The surface this antibody Fv covers is formed mainly by two helices and the adjoining loops and strands of its target, the bacterial nitrogen regulatory protein P-II. All structures and binding effects here are model predictions, and experiments might show something different.

Target sequence: MKKLEIIIQPEKLEALKTILDASNVSGIMISNIMGYGNQKGHKQFYRGAEYSVNLLPKIKVETVVEPEVAEPLIRKIVEEIKTGAYGDGKIFVYEVQDAVRIRTGERGSAAL

Starting design: VH: QVELVQSGAEVKKPGESLKISCKGSGYTDETFLIGWVRQAPGKGLEWMGIIRPSDSYTRYSPSFQGQVTISADKSISTAYLQWSSLKASDTAMYYCATWDSYTMALAYWGQGTLVTVSS VL: DIALTQPASVSGSPGQSITISCTGTSSDVLSKRWLSWYQQHPGKAPKLMIYDFNKRPSGVSNRFSGSKSGNTASLTISGLQAEDEADYYCSSTLMQQRIFVFGGGTKLTVL

Computed backbone of the complex, before any changes:
């Protein structure tokens, strides 16, 4: 099983949800986060001095999918979300050793 | 390049058991899936079920749940479709096909196995 | 559950363009699924012609194209040739749930 951790700009959340719905992932977790990095964010002024703020709001979406679903889903996300600019985001792919449904004790693919 | 080779045609009587095979490659790959598709004479395609041979995770179409057994032996790169008691209505062509994770479709098909069940 | 409706038959003359439709039984079914098209000549295994609504696998003629509008997918064959005479099936997939459905098939006759 694979966990996809998808980091995107907030305005791309609806497009991402449409893609995930088309792949029928059964559950997603959505978090508001702040990203810190090399991209130029916005500038602020304090006491007449200019400051660069490299801390920007992002959305994190996490989902666990079957191994054969991960790559085609990643391709669809990249194809639809990409603008070619800084801040388009990243997808981190993790191996998930096991999953357990708390209600039933089912394991692995049966727990998804 | 994926090549699927199915076992030969079968002629059976009602009540007999049968196990047909689909030999391929890549059965140890966690993204490799084999599906079984039925086509009755002069009729359309019907999806029967799918297996991931790497861990034997199997899913049946509701219409075929409990009617057939899908299995695989990845050590010999072979998937199986099995009946415990054939019916005349099981007369059909049976295809195996690979699910391809790039296309999200049944990209490669075996040549088919004709099963004839007659009294 | 989910059904895909295709016309039973379509026909066209050599050189013409024809379109085969595939409509889901629910108004939003195809917006949430992967869809593919298959060609089957008599006595032969099906061949994948279109995947993900409008993409062609390597080796498939560019005379074959796919599209989607709402809950209807379409296969268009331009420059119709005698060898295009076959049965055509659409298929829809909920891959995470491993649910697959075939349409009833469309017989294409080249006049």
């Amino acid at each position: 099983m694979k966990k996809l951790e998808i980091i995107i700009q907030p305005e791309k959340l609806e497009a991402l949800k449409t893609i995930l719905d088309a792949s029928n992932v059964s559950g997603i977790m959505i978090s508001n986060i702040m990203g810190y990095g090399n991209q130029k964010g916005h500038k602020q002024f304090y006491r007449g001095a200019e400051y660069s703020v490299n801390l920007l709001p992002k959305i994190k979406v996490e989902t666990v999918v079957e191994p054969e679903v991960a790559e085609p889903l990643i391709r669809k996300i990249v194809e639809e979300i990409k603008t070619g600019a800084y801040g388009d985001g990243k997808i981190f792919v993790y191996e998930v050793q096991d999953a357990v449904r708390i209600r039933t004790g089912e394991r692995g693919s049966a727990a998804l | 390049q994926v090549e699927l080779v199915q076992s030969g045609a079968e002629v059976k009587k009602p009540g007999e058991s049968l196990k047909i095979s689909c030999k391929g490659s890549g059965y140890t790959d966690e993204t490799f899936l084999i599906g079984w598709v039925r086509q009755a004479p002069g009729k359309g395609l019907e999806w029967m079920g799918i297996i991931r041979p790497s861990d034997s995770y199997t899913r049946y179409s509701p219409s075929f749940q409990g009617q057939v057994t899908i299995s695989a032996d990845k050590s010999i790169s072979t998937a199986y479709l099995q009946w415990s008691s054939l019916k005349a209505s099981d007369t059909a062509m049976y295809y195996c096909a690979t699910w391809d994770s790039y296309t999200m479709a049944l990209a490669y098909w075996g040549q088919g196995t004709l099963v004839t069940v007659s009294s | 559950d989910i059904a895909l409706t295709q016309p039973a038959s379509v026909s066209g003359s050599p050189g013409q363009s024809i379109t085969i439709s595939c409509t889901g039984t629910s108004s939003d079914v195809l917006s949430k699924r992967w869809l593919s098209w298959y060609q089957q000549h008599p006595g032969k295994a099906p061949k994948l012609m279109i995947y993900d609504f409008n993409k062609r696998p390597s080796g498939v003629s560019n005379r074959f194209s796919g599209s989607k509008s709402g809950n209807t997918a379409s296969l268009t064959i331009s420059g119709l040739q005698a060898e295009d005479e076959a049965d055509y099936y659409c298929s829809s997939t909920l891959m995470q749930q491993r649910i697959f459905v075939f349409g009833g098939g469309t017989k294409l006759t080249v006049l």

Residues are numbered sequentially along each chain, not by an antibody scheme. Each step makes one mutation in the best design so far and is compared with that design.

Q: What does heavy-chain W99→R, in CDR-H3, do to binding?

A: It is expected to enhance affinity, and it is carried forward. The tryptophan has no lasting contact with the target, whereas the arginine lies against target E68 and hydrogen-bonds to its backbone. A long, positive hydrogen-bond donor plausibly suits this acidic spot. Other contacts shift too: heavy-chain M104 moves from target P72 to E68, and light-chain W34 gains a hydrogen bond to target S23.

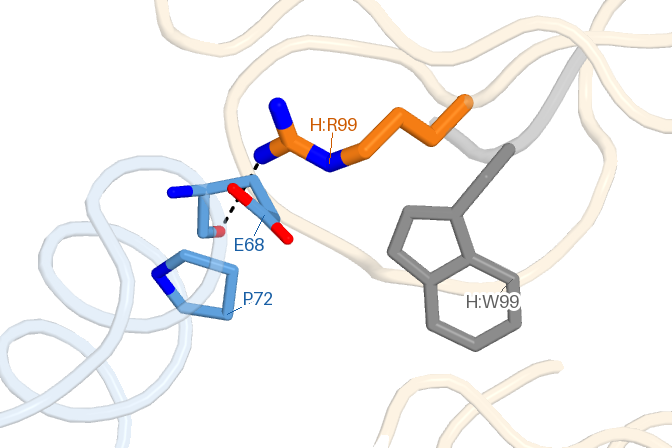
Heavy-chain W99→R is shown with target E68 and P72, with the old side chain gray, the new one orange and target residues blue. The close-ups each come from a single predicted structure, whose polar contacts are dashed; some don't hold up in repeat predictions, and the text doesn't count them.

Q: How does light-chain W34→Y, in CDR-L1, fare?

A: A large loss of affinity is expected, so W34 stays. The tryptophan hydrogen-bonds to target S23 and rests against target P72 and K76, spanning both helices. The tyrosine variant cannot be placed reliably on the target, so its contacts are unknown, but the smaller ring may be unable to cover that span.

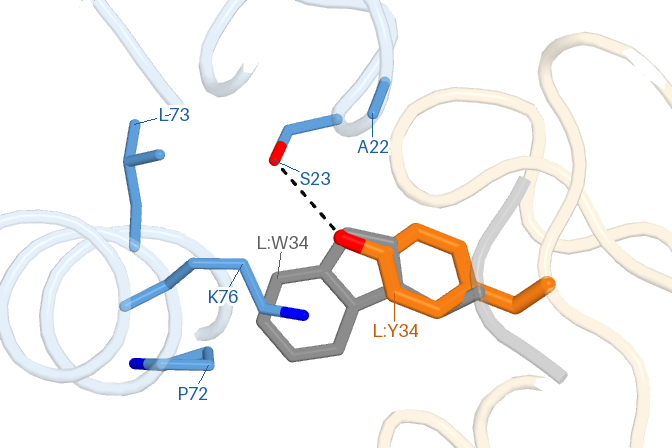
Light-chain W34→Y is shown with target A22, S23, P72, L73 and K76.

Q: What follows from light-chain R98→T, in CDR-L3?

A: This mutation is expected to reduce affinity and is dropped. The arginine forms salt bridges with target E66 and E68, while threonine only grazes E68. A short, neutral side chain probably lacks both the reach and the charge to engage this acidic pair.

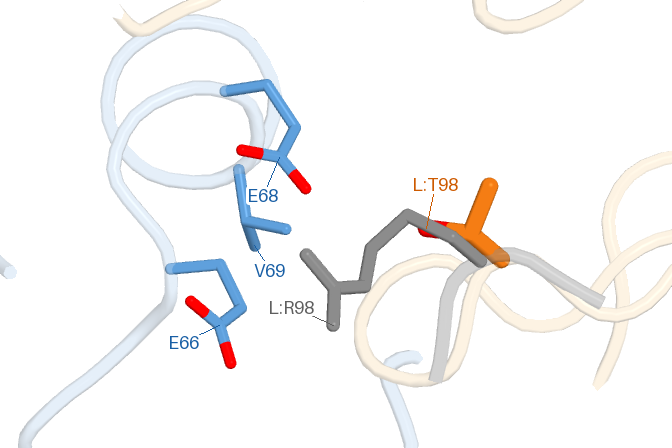
Light-chain R98→T is shown with target E66, E68 and V69.

Q: What is the effect of heavy-chain L33→Y, in CDR-H1?

A: Predicted affinity falls sharply, and L33 is retained. The leucine sits against target E68. No dependable binding arrangement emerges with tyrosine, perhaps because its larger ring crowds a site where several binder side chains converge.

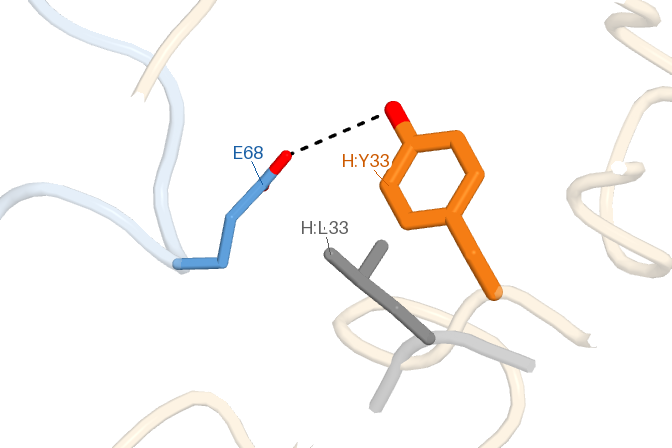
Heavy-chain L33→Y is shown with target E68.

Q: How does the design respond to heavy-chain M104→R, in CDR-H3?

A: The change is expected to reduce affinity greatly, so methionine remains. M104 touches target E68, and the arginine variant has no trustworthy modelled complex. Although a positive charge might seem suitable, that glutamate already has heavy-chain R52, heavy-chain R99 and light-chain R98 around it. Another arginine may bring crowding and repulsion.

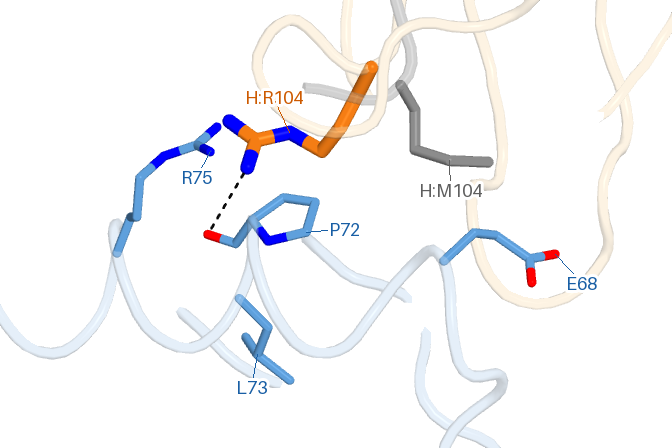
Heavy-chain M104→R is shown with target E68, P72, L73 and R75.

Q: What happens with heavy-chain E30→I, in CDR-H1?

A: Much weaker binding is predicted, and the mutation is set aside. The glutamate forms a salt bridge with target K2 and leans on target P67, though it also lies near the like-charged target E95. How the isoleucine variant would sit is uncertain. It cannot form the salt bridge, which may matter more than any relief from repulsion.

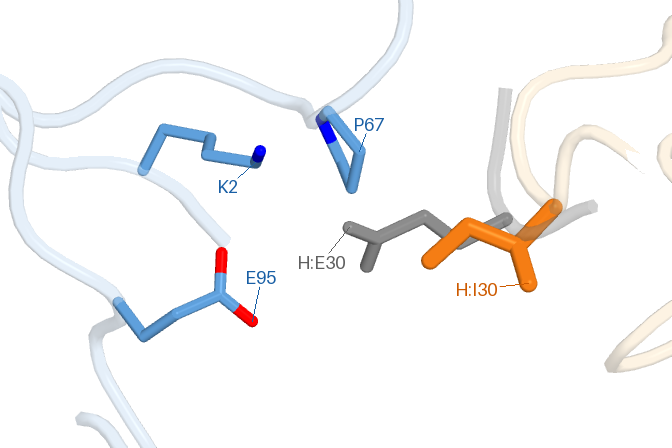
Heavy-chain E30→I is shown with target K2, P67 and E95.

Q: What does heavy-chain S101→K, in CDR-H3, do?

A: It is expected to enhance affinity and joins R99 in the best design so far. Serine and lysine alike only brush target E71 and P72, and the one new feature elsewhere puts light-chain D52 near the like-charged target E79. The contacts do not explain the gain, though longer-range attraction to the acidic surface is possible.

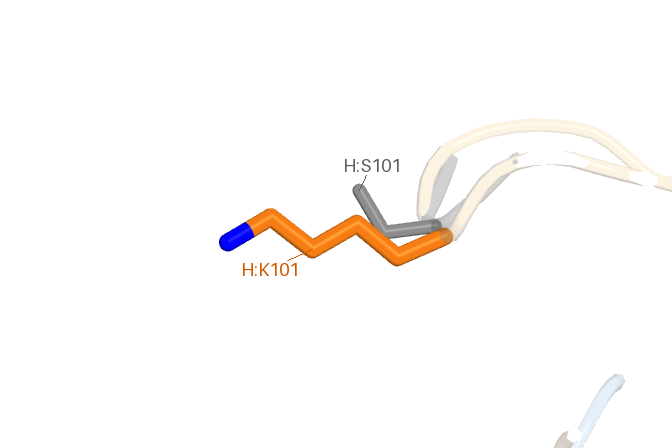
Heavy-chain S101→K is shown with no target residue close enough to be drawn.

Q: How does heavy-chain Y57→N, in CDR-H2, compare?

A: Expected affinity is about the same, and Y57 stays. Either residue makes only glancing contact with target S109, although light-chain R98 loses its packing against target E66 in the variant. The aromatic ring appears to contribute little at this edge of the interface.

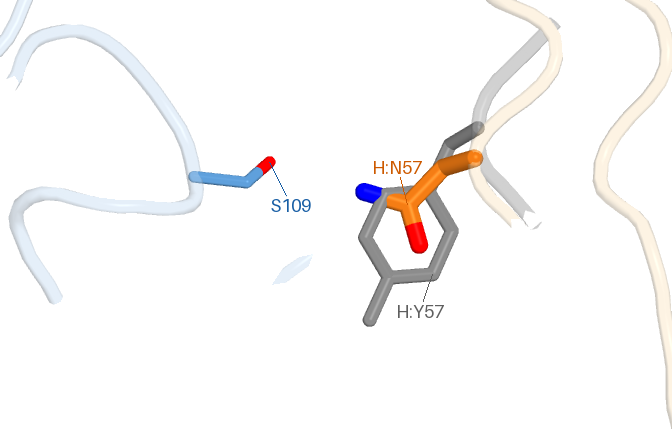
Heavy-chain Y57→N is shown with target S109.

Q: What comes of light-chain R33→T, in CDR-L1?

A: Enhanced affinity is expected, so T33 is carried forward with heavy-chain R99 and K101. The backbone of R33 hydrogen-bonds to that of target A22, which threonine scarcely touches. Meanwhile, light-chain K32 and M95 gain backbone hydrogen bonds to target N24, and light-chain Q96 gains packing against it, while light-chain Q97 loses a hydrogen bond to it. The benefit may come from the light-chain loops settling better around this asparagine.

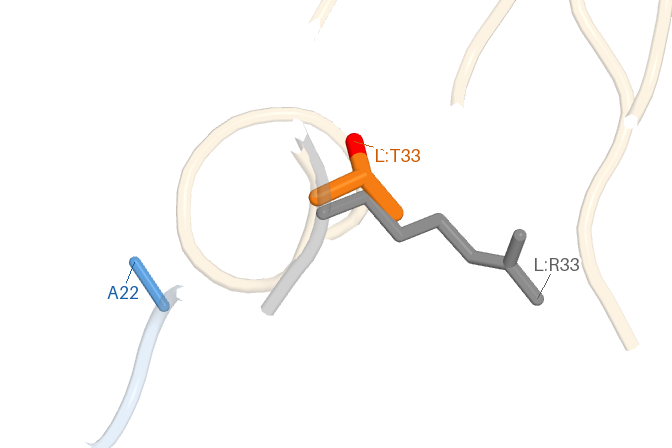
Light-chain R33→T is shown with target A22.

Q: How does light-chain Q96→R, in CDR-L3, affect binding?

A: This step is expected to reduce affinity substantially, and Q96 is kept. The glutamine nestles against target N24, V25 and V65, with hydrogen bonds to the backbones of target S23 and E66. Arginine still touches N24 and V25 but trades the rest for contact with target S26 and a hydrogen bond to the backbone of target L112. It may be too long for the niche that glutamine fills.

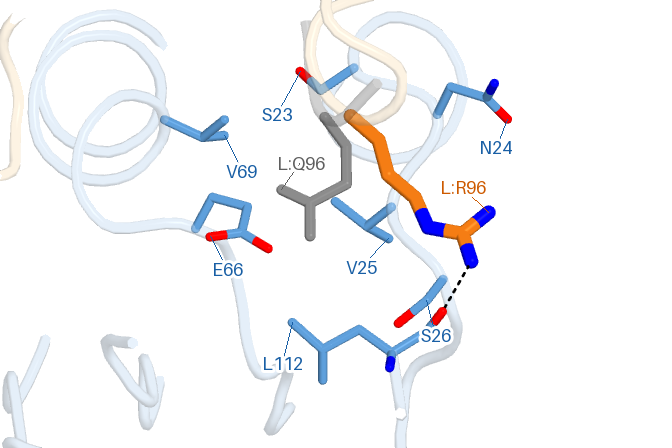
Light-chain Q96→R is shown with target S23, N24, V25, S26, E66, V69 and L112.

Q: What results from heavy-chain R52→G, in CDR-H2?

A: Predicted affinity drops steeply, so the arginine stays. Its salt bridges with target E66 and E68 disappear, and glycine offers no stable contact in return. Heavy-chain E30 also loses its hold on target K2 and P67, suggesting that R52 helps seat the neighbouring loop.

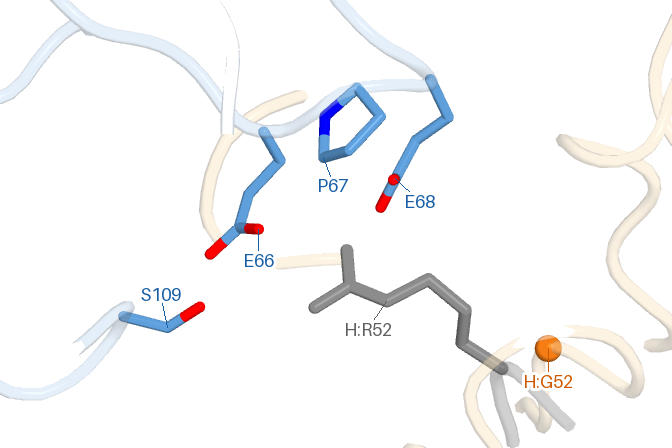
Heavy-chain R52→G is shown with target E66, P67, E68 and S109.

Q: How does heavy-chain E30→Y, in CDR-H1, fare?

A: It is expected to reduce affinity and is not adopted. Tyrosine only skims target K2, P67 and E95, giving up the salt bridge to K2. The penalty is smaller than with isoleucine, but both results fit a preference for a negative charge here.

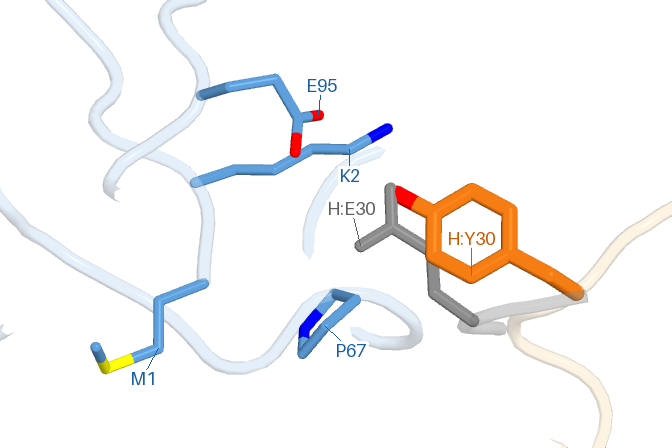
Heavy-chain E30→Y is shown with target M1, K2, P67 and E95.

Q: What is the effect of light-chain L94→Y, in CDR-L3?

A: Little change in affinity is predicted, and L94 remains. Both side chains rest against target N24, so the position seems to accept an aromatic ring without gaining from it.

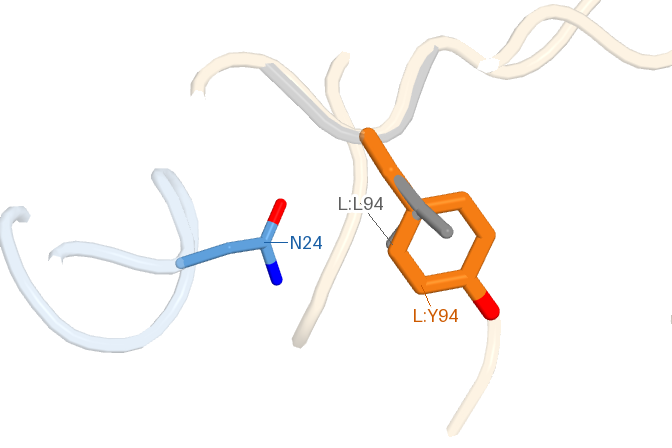
Light-chain L94→Y is shown with target N24.

Q: What happens with heavy-chain R99→G, in CDR-H3?

A: Greatly reduced affinity is expected, and R99 is retained. Glycine gives up both the packing against target E68 and the hydrogen bond to its backbone, and heavy-chain E30 comes away from target K2 and P67. Neither glycine nor tryptophan engages the target steadily from here, which supports the idea that arginine's own contacts matter.

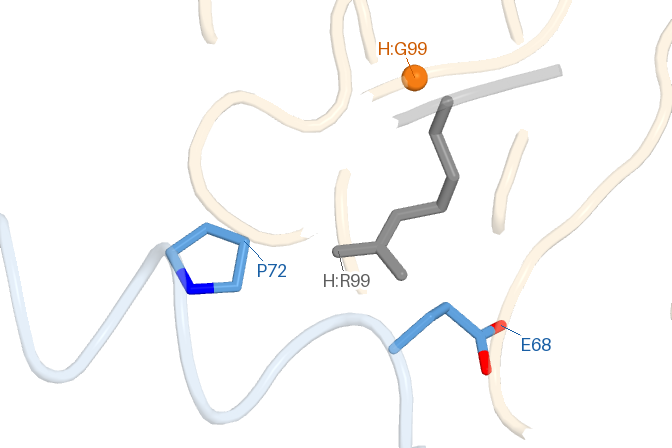
Heavy-chain R99→G is shown with target E68 and P72.

Q: What does heavy-chain Y102→D, in CDR-H3, do to binding?

A: It leaves expected affinity essentially unchanged, so Y102 stays. Tyrosine lies against target R75, while aspartate forms a salt bridge with it. That attraction may be offset by lost packing and by heavy-chain K101 now sitting near the same positive arginine.

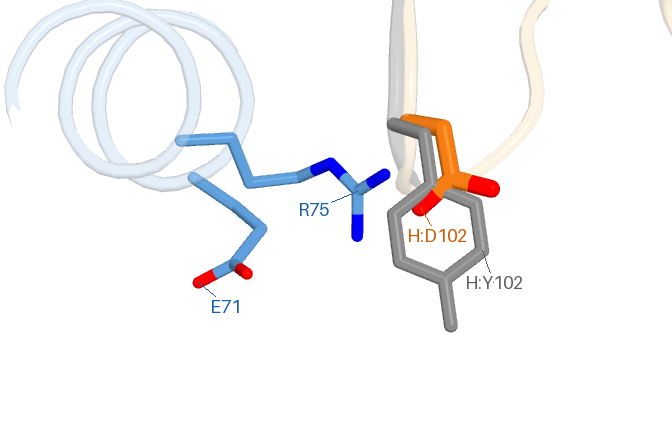
Heavy-chain Y102→D is shown with target E71 and R75.

The best design of the series combines heavy-chain W99→R and S101→K with light-chain R33→T. It has a confidently modelled interface and is expected to have much higher affinity than the starting design.

Final design: VH: QVELVQSGAEVKKPGESLKISCKGSGYTDETFLIGWVRQAPGKGLEWMGIIRPSDSYTRYSPSFQGQVTISADKSISTAYLQWSSLKASDTAMYYCATRDKYTMALAYWGQGTLVTVSS VL: DIALTQPASVSGSPGQSITISCTGTSSDVLSKTWLSWYQQHPGKAPKLMIYDFNKRPSGVSNRFSGSKSGNTASLTISGLQAEDEADYYCSSTLMQQRIFVFGGGTKLTVL

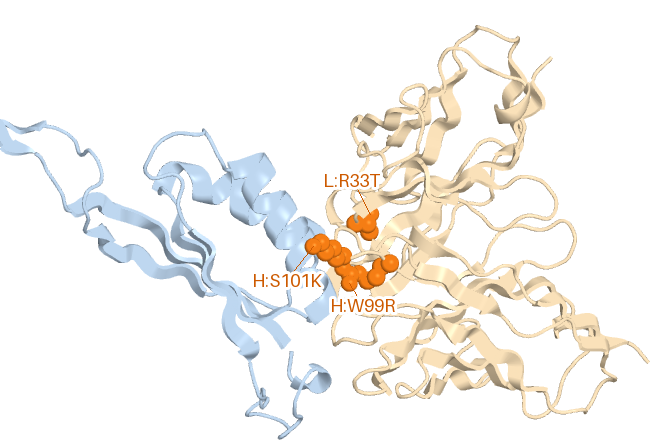
The whole final complex is shown with the target pale blue, the binder pale orange and the side chains that differ from the start as orange spheres.

Against this target, the predictions favor arginines at heavy-chain 52, heavy-chain 99 and light-chain 98 around the acidic patch of target E66 and E68, with nonpolar heavy-chain L33 and M104 alongside. They also favor glutamate at heavy-chain 30 facing target K2, tryptophan at light-chain 34 across the helices, and glutamine at light-chain 96 bonding to the target backbone. Lysine at heavy-chain 101 and threonine at light-chain 33 appear to help indirectly, while heavy-chain 57, heavy-chain 102 and light-chain 94 tolerate the alternatives tried. The predictions argue against removing the salt bridges to target K2, E66 and E68, putting a bulky ring at heavy-chain 33 or a smaller one at light-chain 34, and adding arginine at heavy-chain 104 or light-chain 96 simply because an acidic residue is near.